Scientist: The target is a methyltransferase from Chloroflexota: MARFTSPPNRDEFNRLVWDIVRQVPPGKVTTYGFIASLIPPPSGVDAGDYRAWGARWVGSAMAACPPDVPWQRVVSSQGMISLRPGSGGRRQRELLEAEGVQFDYRERIDLGRYAWDGAGEDRMKAPPQTEGEKQDG

The starting minibinder has 74 residues: QELDELEELERKIYNIMDAILDTDADPEEALEFFKEQVKEIAKGSKSKKVVKRVLKIYSKFFGSDNIEEFLKDL

The predicted pose of the binder on its target:
Amino acid sequence: MARFTSPPNRDEFNRLVWDIVRQVPPGKVTTYGFIASLIPPPSGVDAGDYRAWGARWVGSAMAACPPDVPWQRVVSSQGMISLRPGSGGRRQRELLEAEGVQFDYRERIDLGRYAWDGAGEDRMKAPPQTEGEKQDG
Amino acid sequence: QELDELEELERKIYNIMDAILDTDADPEEALEFFKEQVKEIAKGSKSKKVVKRVLKIYSKFFGSDNIEEFLKDL
């Protein structure tokens, strides 16, 4: 049982997850599976095992995330969040609504509109010397 | 402060559960993963009441017997 509860280098995996989530802009969401897809399988984990477990490992990383990580922007692939009385799910909804994310009458988020496409892009791209060229106030 | 701690405990458990729901996990593997993560979250805490309340919400997903057995282990 324990062989699949955490990745071989948990600290490194968690940092990769948190860095990805920090790139998700306000008003967008991502999923546990999509985050996993952006991280190569850790050393010693074959692709099949990673496909089966990666999203769960992302869940563990989010449970342990530092306060600066926008955890509210990570939702299920169904566009749903857990809504429980007195729960973090209600706070998650409140935070997302404040960012402009709308839930439909079934309490789902339209991932076609709100899913982050990962286009904060190449994490190895050139530094932000070009950011001053955006003048959209 | 203690309300903030309880809210964060709930959030952590919901992060775990939402991740499980985002997979095609084998139900037995999902239950074992859930139990291990929740034990880690609940360890050394007086927040077990909140953990037990959240766990009962998942009784239909994991099976009432499995959740009741886990509750005794907490």
């Amino acid at each position: 049982m324990a062989r699949f509860t955490s990745p071989p280098n948990r600290d490194e995996f968690n940092r990769l997850v948190w860095d990805i989530v920090r790139q998700v802009p306000p008003g967008k969401v991502t999923t546990y599976g999509f985050i996993a897809s952006l991280i190569p399988p850790p050393s010693g984990v074959d692709a099949g095992d990673y496909r089966a477990w990666g999203a769960r490992w992302v869940g563990s990383a989010m449970a342990a995330c530092p306060p600066d990580v926008p955890w509210q922007r990570v939702v299920s692939s169904q566009g749903m969040i857990s809504l429980r009385p007195g729960s973090g799910g209600r706070r998650q909804r409140e935070l997302l609504e404040a960012e402009g994310v709308q839930f439909d009458y079934r309490e789902r988020i339209d991932l076609g509109r709100y899913a982050w496409d990962g286009a904060g892009e190449d994490r190895m791209k050139a530094p932000p010397q070009t950011e001053g060229e955006k003048q959209d106030g | 402060q203690e309300l903030d701690e309880l809210e964060e405990l709930e959030r952590k458990i919901y992060n775990i559960m939402d991740a499980i729901l985002d997979t095609d996990a084998d139900p037995e593997e999902a239950l074992e993963f859930f139990k291990e993560q929740v034990k880690e979250i609940a360890k050394g805490s007086k927040s077990k009441k909140v953990v037990k309340r959240v766990l009962k919400i998942y009784s239909k997903f994991f099976g009432s017997d499995n959740i009741e057995e886990f509750l005794k282990d907490l």

Where do they meet?

Colleague: The binder's first helix lies against target Y32, M62, A63 and W71 and the loop residues around S77 and R84. Its second helix meets target T5, W53, R56 and S60. All structures and binding effects here are computed by a model, not measured.

Scientist: Binder N15 hydrogen-bonds to target Y32 and rests against M62 and A63. What does N15A do?

Colleague: Predicted affinity rises, making this design the incumbent. Alanine keeps only the contact with target M62, so a small nonpolar group may suit this spot better than an amide.

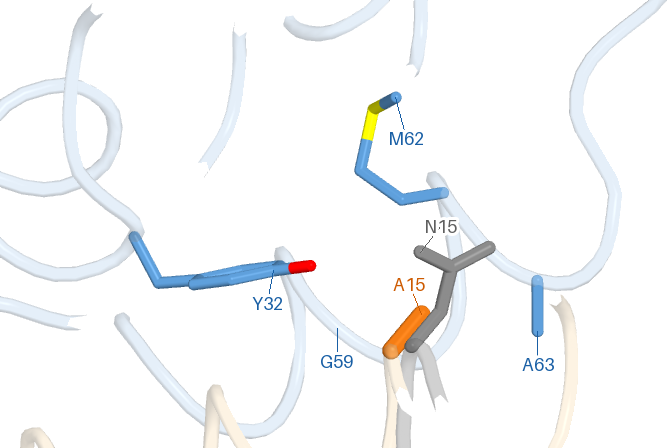
N15A near target Y32, M62 and A63, with the old side chain gray, the new orange and target residues blue. Dashes in these pictures mark polar contacts in a single prediction; the text follows the consensus of the predictions, so the two can differ.

Scientist: And E10D+A25M? E10 hydrogen-bonds to the target backbone at S87 and G88, while A25 grazes target R56.

Colleague: Predicted affinity falls sharply. M25 gains packing against target W53 and R56, but D10 loses the hydrogen bonds. Aspartate may be too short, though either substitution could be responsible.

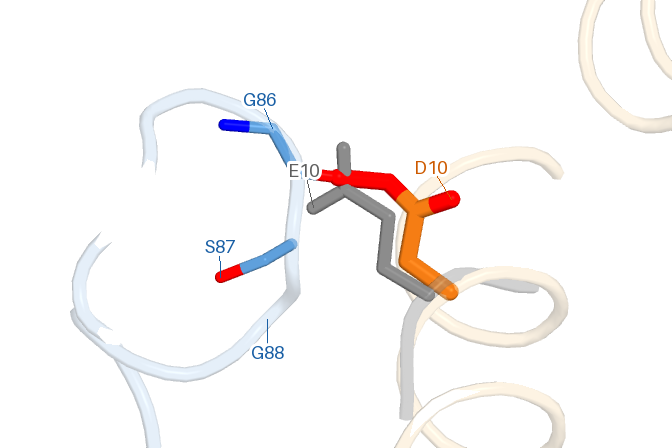
E10D beside target G86, S87 and G88.

Scientist: What about E7N+R11A? E7 touches target S87; R11 lies against target W71 and hydrogen-bonds to the backbone of M62 and A63.

Colleague: That is a far poorer predicted binder, with no reliable placement. Losing arginine's bonds is a plausible cause, but E7N comes with it.

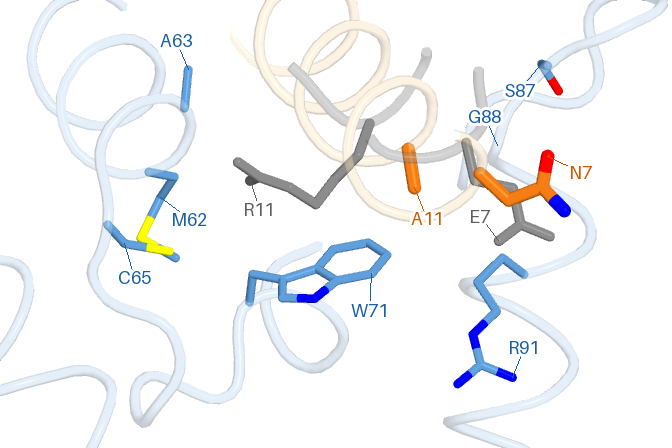
E7N+R11A with target M62, A63, W71 and S87.

Scientist: I57, in the binder's third helix, has no stable target contact in the incumbent. Does I57L matter?

Colleague: Predicted affinity holds level, and the incumbent stays. Leucine only brushes target R84, probably too lightly to count.

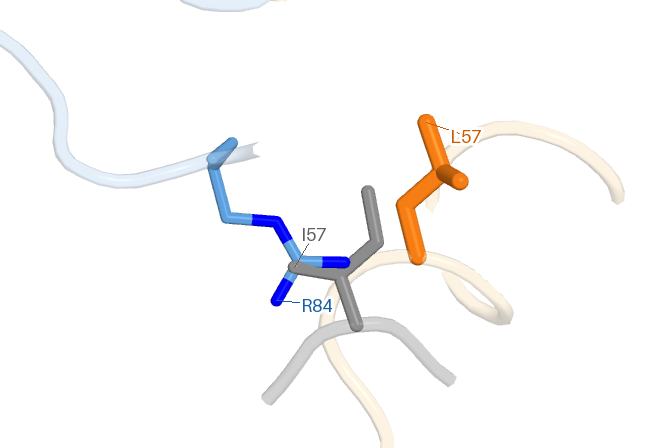
I57L near target R84, with the old binder overlaid on the new pose.

Scientist: Binder A19 sits against target Y32. How does A19H fare?

Colleague: It is predicted to diminish binding greatly, and no dependable pose emerges. The imidazole ring probably needs more room than this position offers.

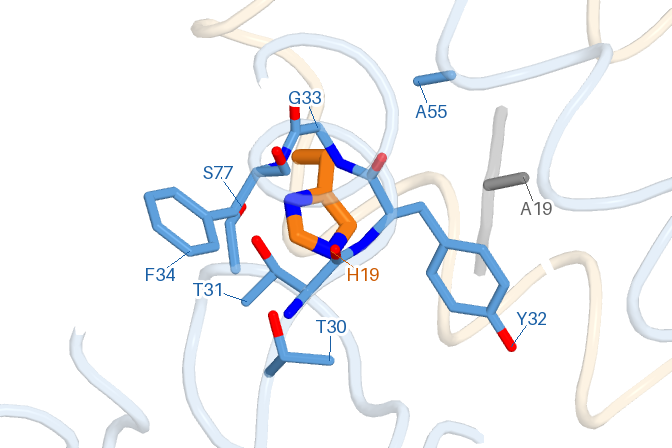
A19H overlaid on the earlier pose, near target Y32, G33 and A55.

Scientist: What of R11H alone, replacing the arginine that contacts target M62, A63 and W71?

Colleague: Predicted affinity falls steeply, leaving the binder's placement uncertain. Histidine is shorter and mostly neutral, so it likely cannot reproduce arginine's bonds to the backbone carbonyls.

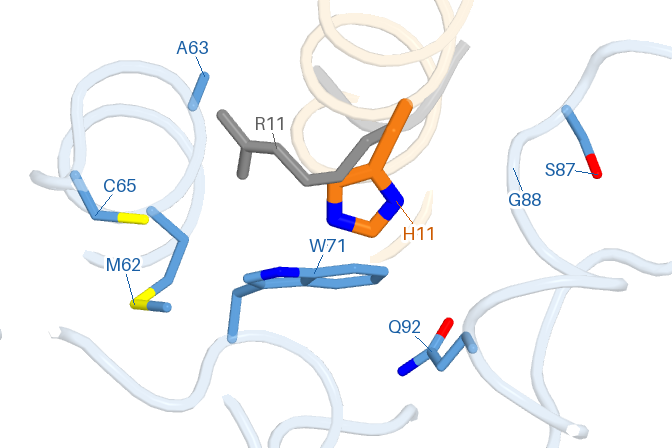
R11H beside target M62, A63 and W71.

Scientist: Consider K12T+D22N+F33A+Q37M. K12 touches target A63, and F33 target W53 and R56. D22 hydrogen-bonds to target Y32, G33 and S77, and Q37 to target S60.

Colleague: It is a much poorer predicted binder, without a trustworthy pose. Disturbing hydrogen bonds and aromatic packing together may remove too much support, but no single substitution can be blamed.

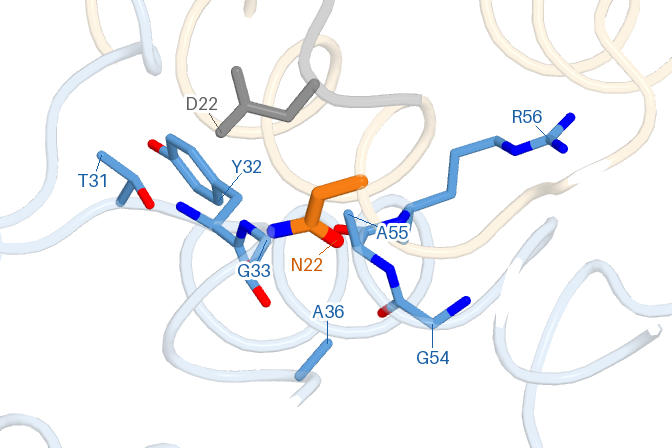
D22N overlaid on the earlier pose, near target T31, Y32 and G33.

Scientist: Binder Y14 skims target S82, P85 and G89. What happens with Y14L?

Colleague: Predicted binding hardly changes, so the incumbent stands. Leucine rests against target S82, and the aromatic ring appears dispensable.

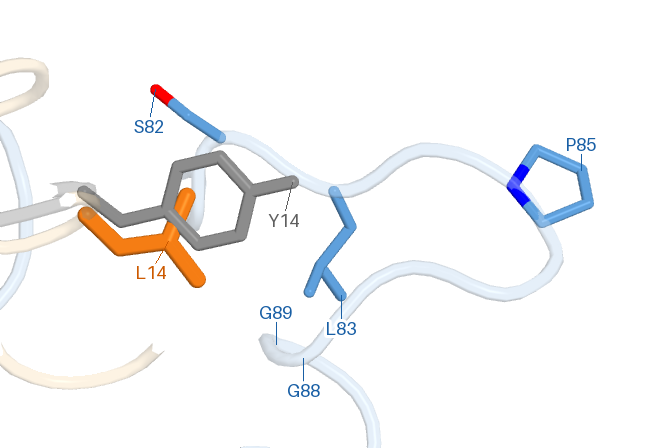
Y14L near target S82, P85 and G89.

Scientist: And Y14N+T23S, changing that same tyrosine and a loop threonine that contacts target A55 and R56?

Colleague: The pair is predicted to boost binding, and both join the incumbent. N14 lightly touches target S87, G88 and G89, while S23 stays against target R56. Smaller polar groups may fit more easily, though the contacts offer no clear explanation.

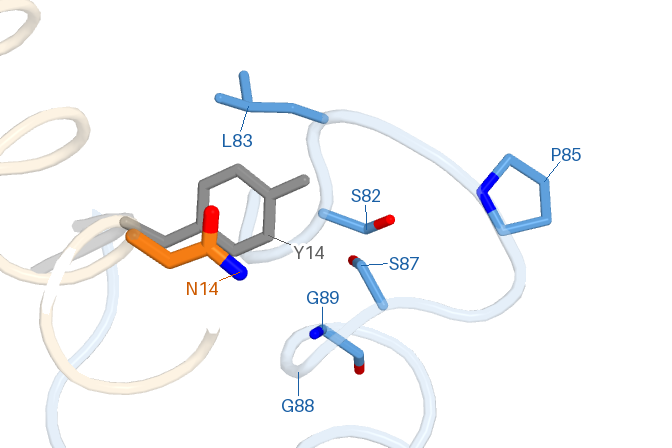
Y14N beside target S87, G88 and G89.

Scientist: Next is K12R+A19G+I57T+E69K. K12 touches target A63, A19 target Y32, and I57 now target R84. E69 has no consistent partner.

Colleague: Predicted affinity rises, and all four are carried forward. R12 hydrogen-bonds to the target backbone at A63, G19 grazes target Y32, A55, R56 and G59, T57 brushes target R84 and P85, and K69 remains unengaged. Binder N14 and S23 gain hydrogen bonds to target R84 and R56, respectively. The helix may seat more snugly, but the credit belongs to the group.

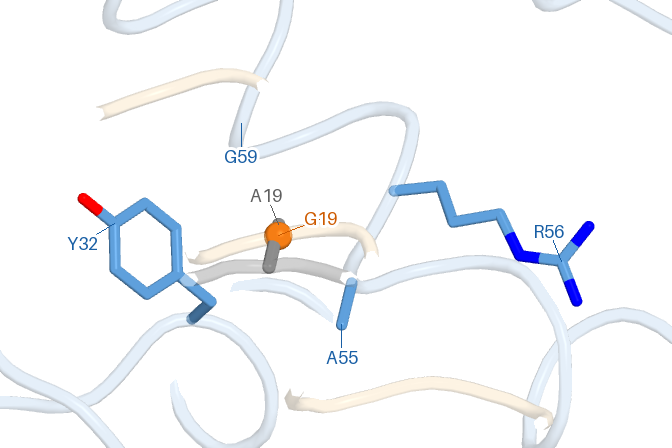
A19G among target Y32, A55, R56 and G59.

Scientist: What about R11H+I20Q+S23A+E36Y? R11 still holds target M62, A63 and W71; I20 touches target R56, S23 hydrogen-bonds to it, and E36 meets target T5.

Colleague: Predicted affinity falls a long way. The pose shifts, and although all four still touch the target, the hydrogen bonds from binder positions 11 and 23 vanish. Given its effect alone, R11H probably contributes.

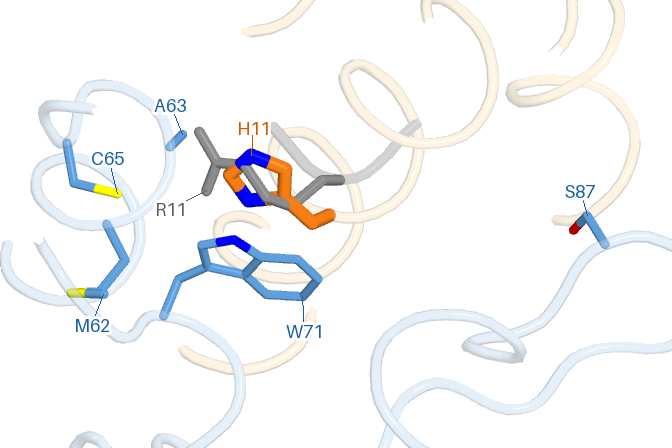
R11H with target M62, A63 and W71.

Scientist: Binder Q1 just reaches target R91. What does Q1G do?

Colleague: Predicted affinity is essentially unchanged, and it isn't kept. Glycine makes no lasting contact, suggesting that glutamine's light touch adds little.

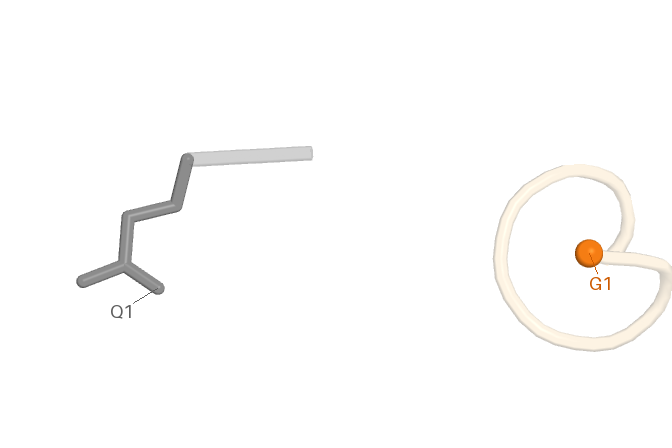
Q1G, with the old binder overlaid on the new pose and no target residue close enough to draw.

Scientist: And R11K+D24L+E36L+Y58H? R11 bonds to target M62 and A63, and D24's backbone to target A52 and R56. E36 touches target T5, and Y58 target R84.

Colleague: This is a poorer predicted binder. K11 keeps target W71 but loses the backbone bonds, L36 keeps target T5, and L24 and H58 disengage. Positive charge alone may not replace arginine's branched hydrogen-bond donor, though the other losses cloud that reading.

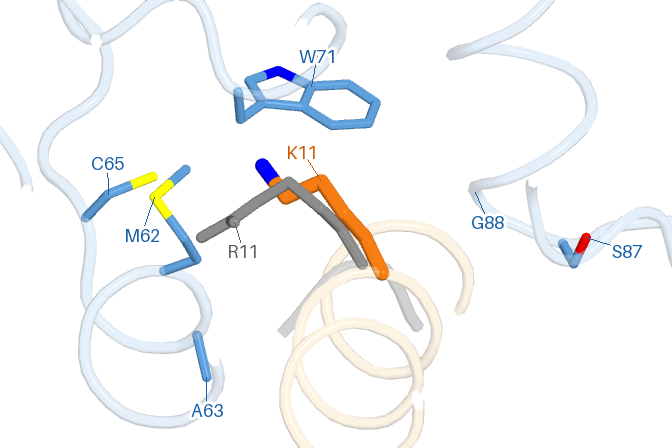
R11K near target M62, A63 and W71.

Scientist: How about E10P+N14H+G19H+V54I? E10 lies against target G86 and S87, N14 bonds to target R84, G19 skims target Y32 and its neighbours, and V54 has no regular contact.

Colleague: It is predicted to diminish binding severely, with no credible pose. Proline may disrupt the first helix, and histidine at binder position 19 probably crowds the target again.

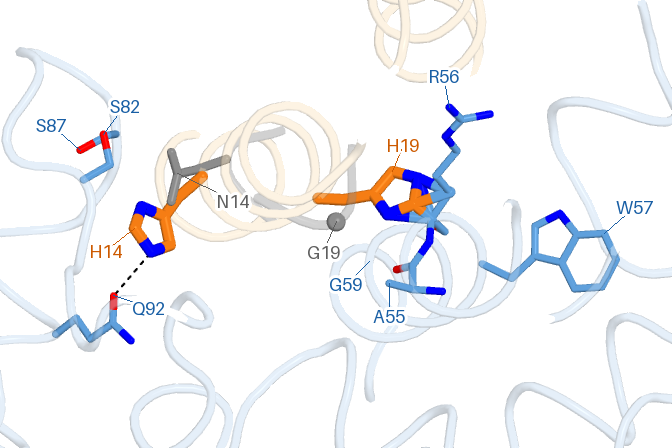
N14H+G19H with target A55, R56, G59, S82 and S87.

Scientist: What follows from E29R+T57I? E29 brushes target A2, W53 and R56, and T57 target R84 and P85.

Colleague: Predicted affinity falls. R29 settles against target W53 and I57 against target R84, so packing doesn't explain it. A positive charge near target R56 may be unfavorable, but that substitution isn't isolated.

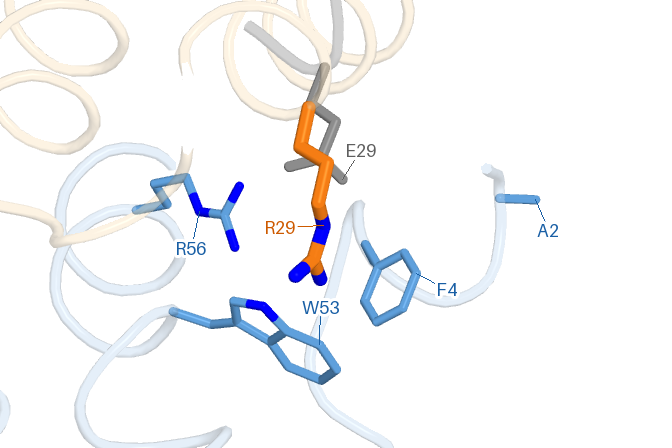
E29R near target A2, F4, W53 and R56.

Scientist: And Q1G+E2P+E5P+E28K? Q1 grazes target R91, while the three glutamates have no settled target contacts.

Colleague: That gives a better predicted binder and a new incumbent. G1's backbone hydrogen-bonds to target R91 and P2 brushes it; P5 and K28 remain unengaged, and N14 loses its bond to target R84. Since Q1G alone is neutral, its companions seem necessary, perhaps with the prolines shaping the binder's N-terminus.

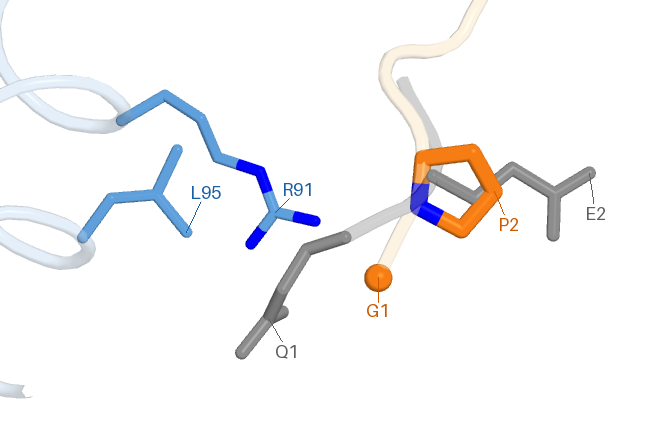
Q1G+E2P beside target R91 and L95.

Scientist: Binder M17 has no persistent target contact. What about M17L?

Colleague: Predicted binding stays about the same, and the incumbent remains. Binder E10 gains a hydrogen bond to the target backbone at G88, but leucine itself finds no partner, which may be why little changes.

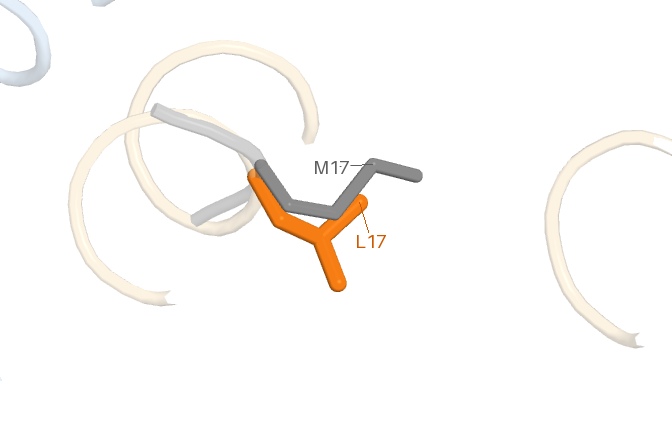
M17L, with no target residue close enough to draw.

Scientist: Which design is best overall?

Colleague: The one carrying Q1G+E2P+E5P+K12R+Y14N+N15A+A19G+T23S+E28K+I57T+E69K. It is a far better predicted binder than the start, with a confidently modelled interface.

Its sequence is: GPLDPLEELERRINAIMDGILDSDADPKEALEFFKEQVKEIAKGSKSKKVVKRVLKTYSKFFGSDNIEKFLKDL

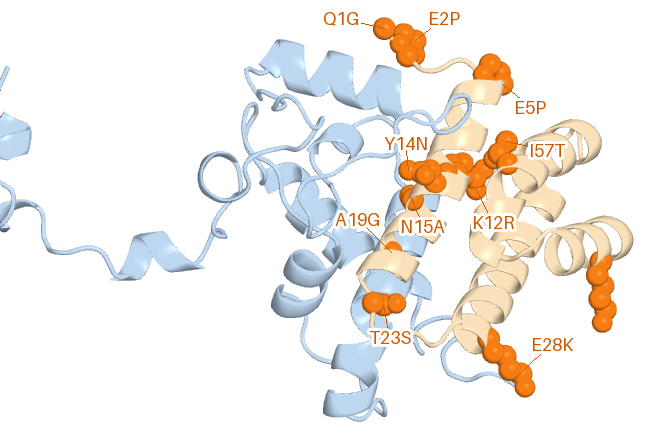
The final complex, with the target pale blue, the binder pale orange and side chains that differ from the start as orange spheres.

Scientist: So what does this target want from a binder?

Colleague: The predictions favor a first helix with R11 against target W71, bonding to the backbone of target M62 and A63, and R12 also bonding to target A63. They favor small residues further along that helix: alanine at 15, and glycine or alanine at 19.

They also favor designs in which D22 bonds to target S77, S23 and E29 engage target R56 by hydrogen bond and salt bridge, aromatic F33 meets target W53 and W57, and Q37 bonds to target S60, though those positions change only in groups. Binder positions 14, 17 and 57 tolerate leucine. Avoid replacing R11 or adding bulk at 19, and be wary of aspartate or proline at 10 and positive charge at 29.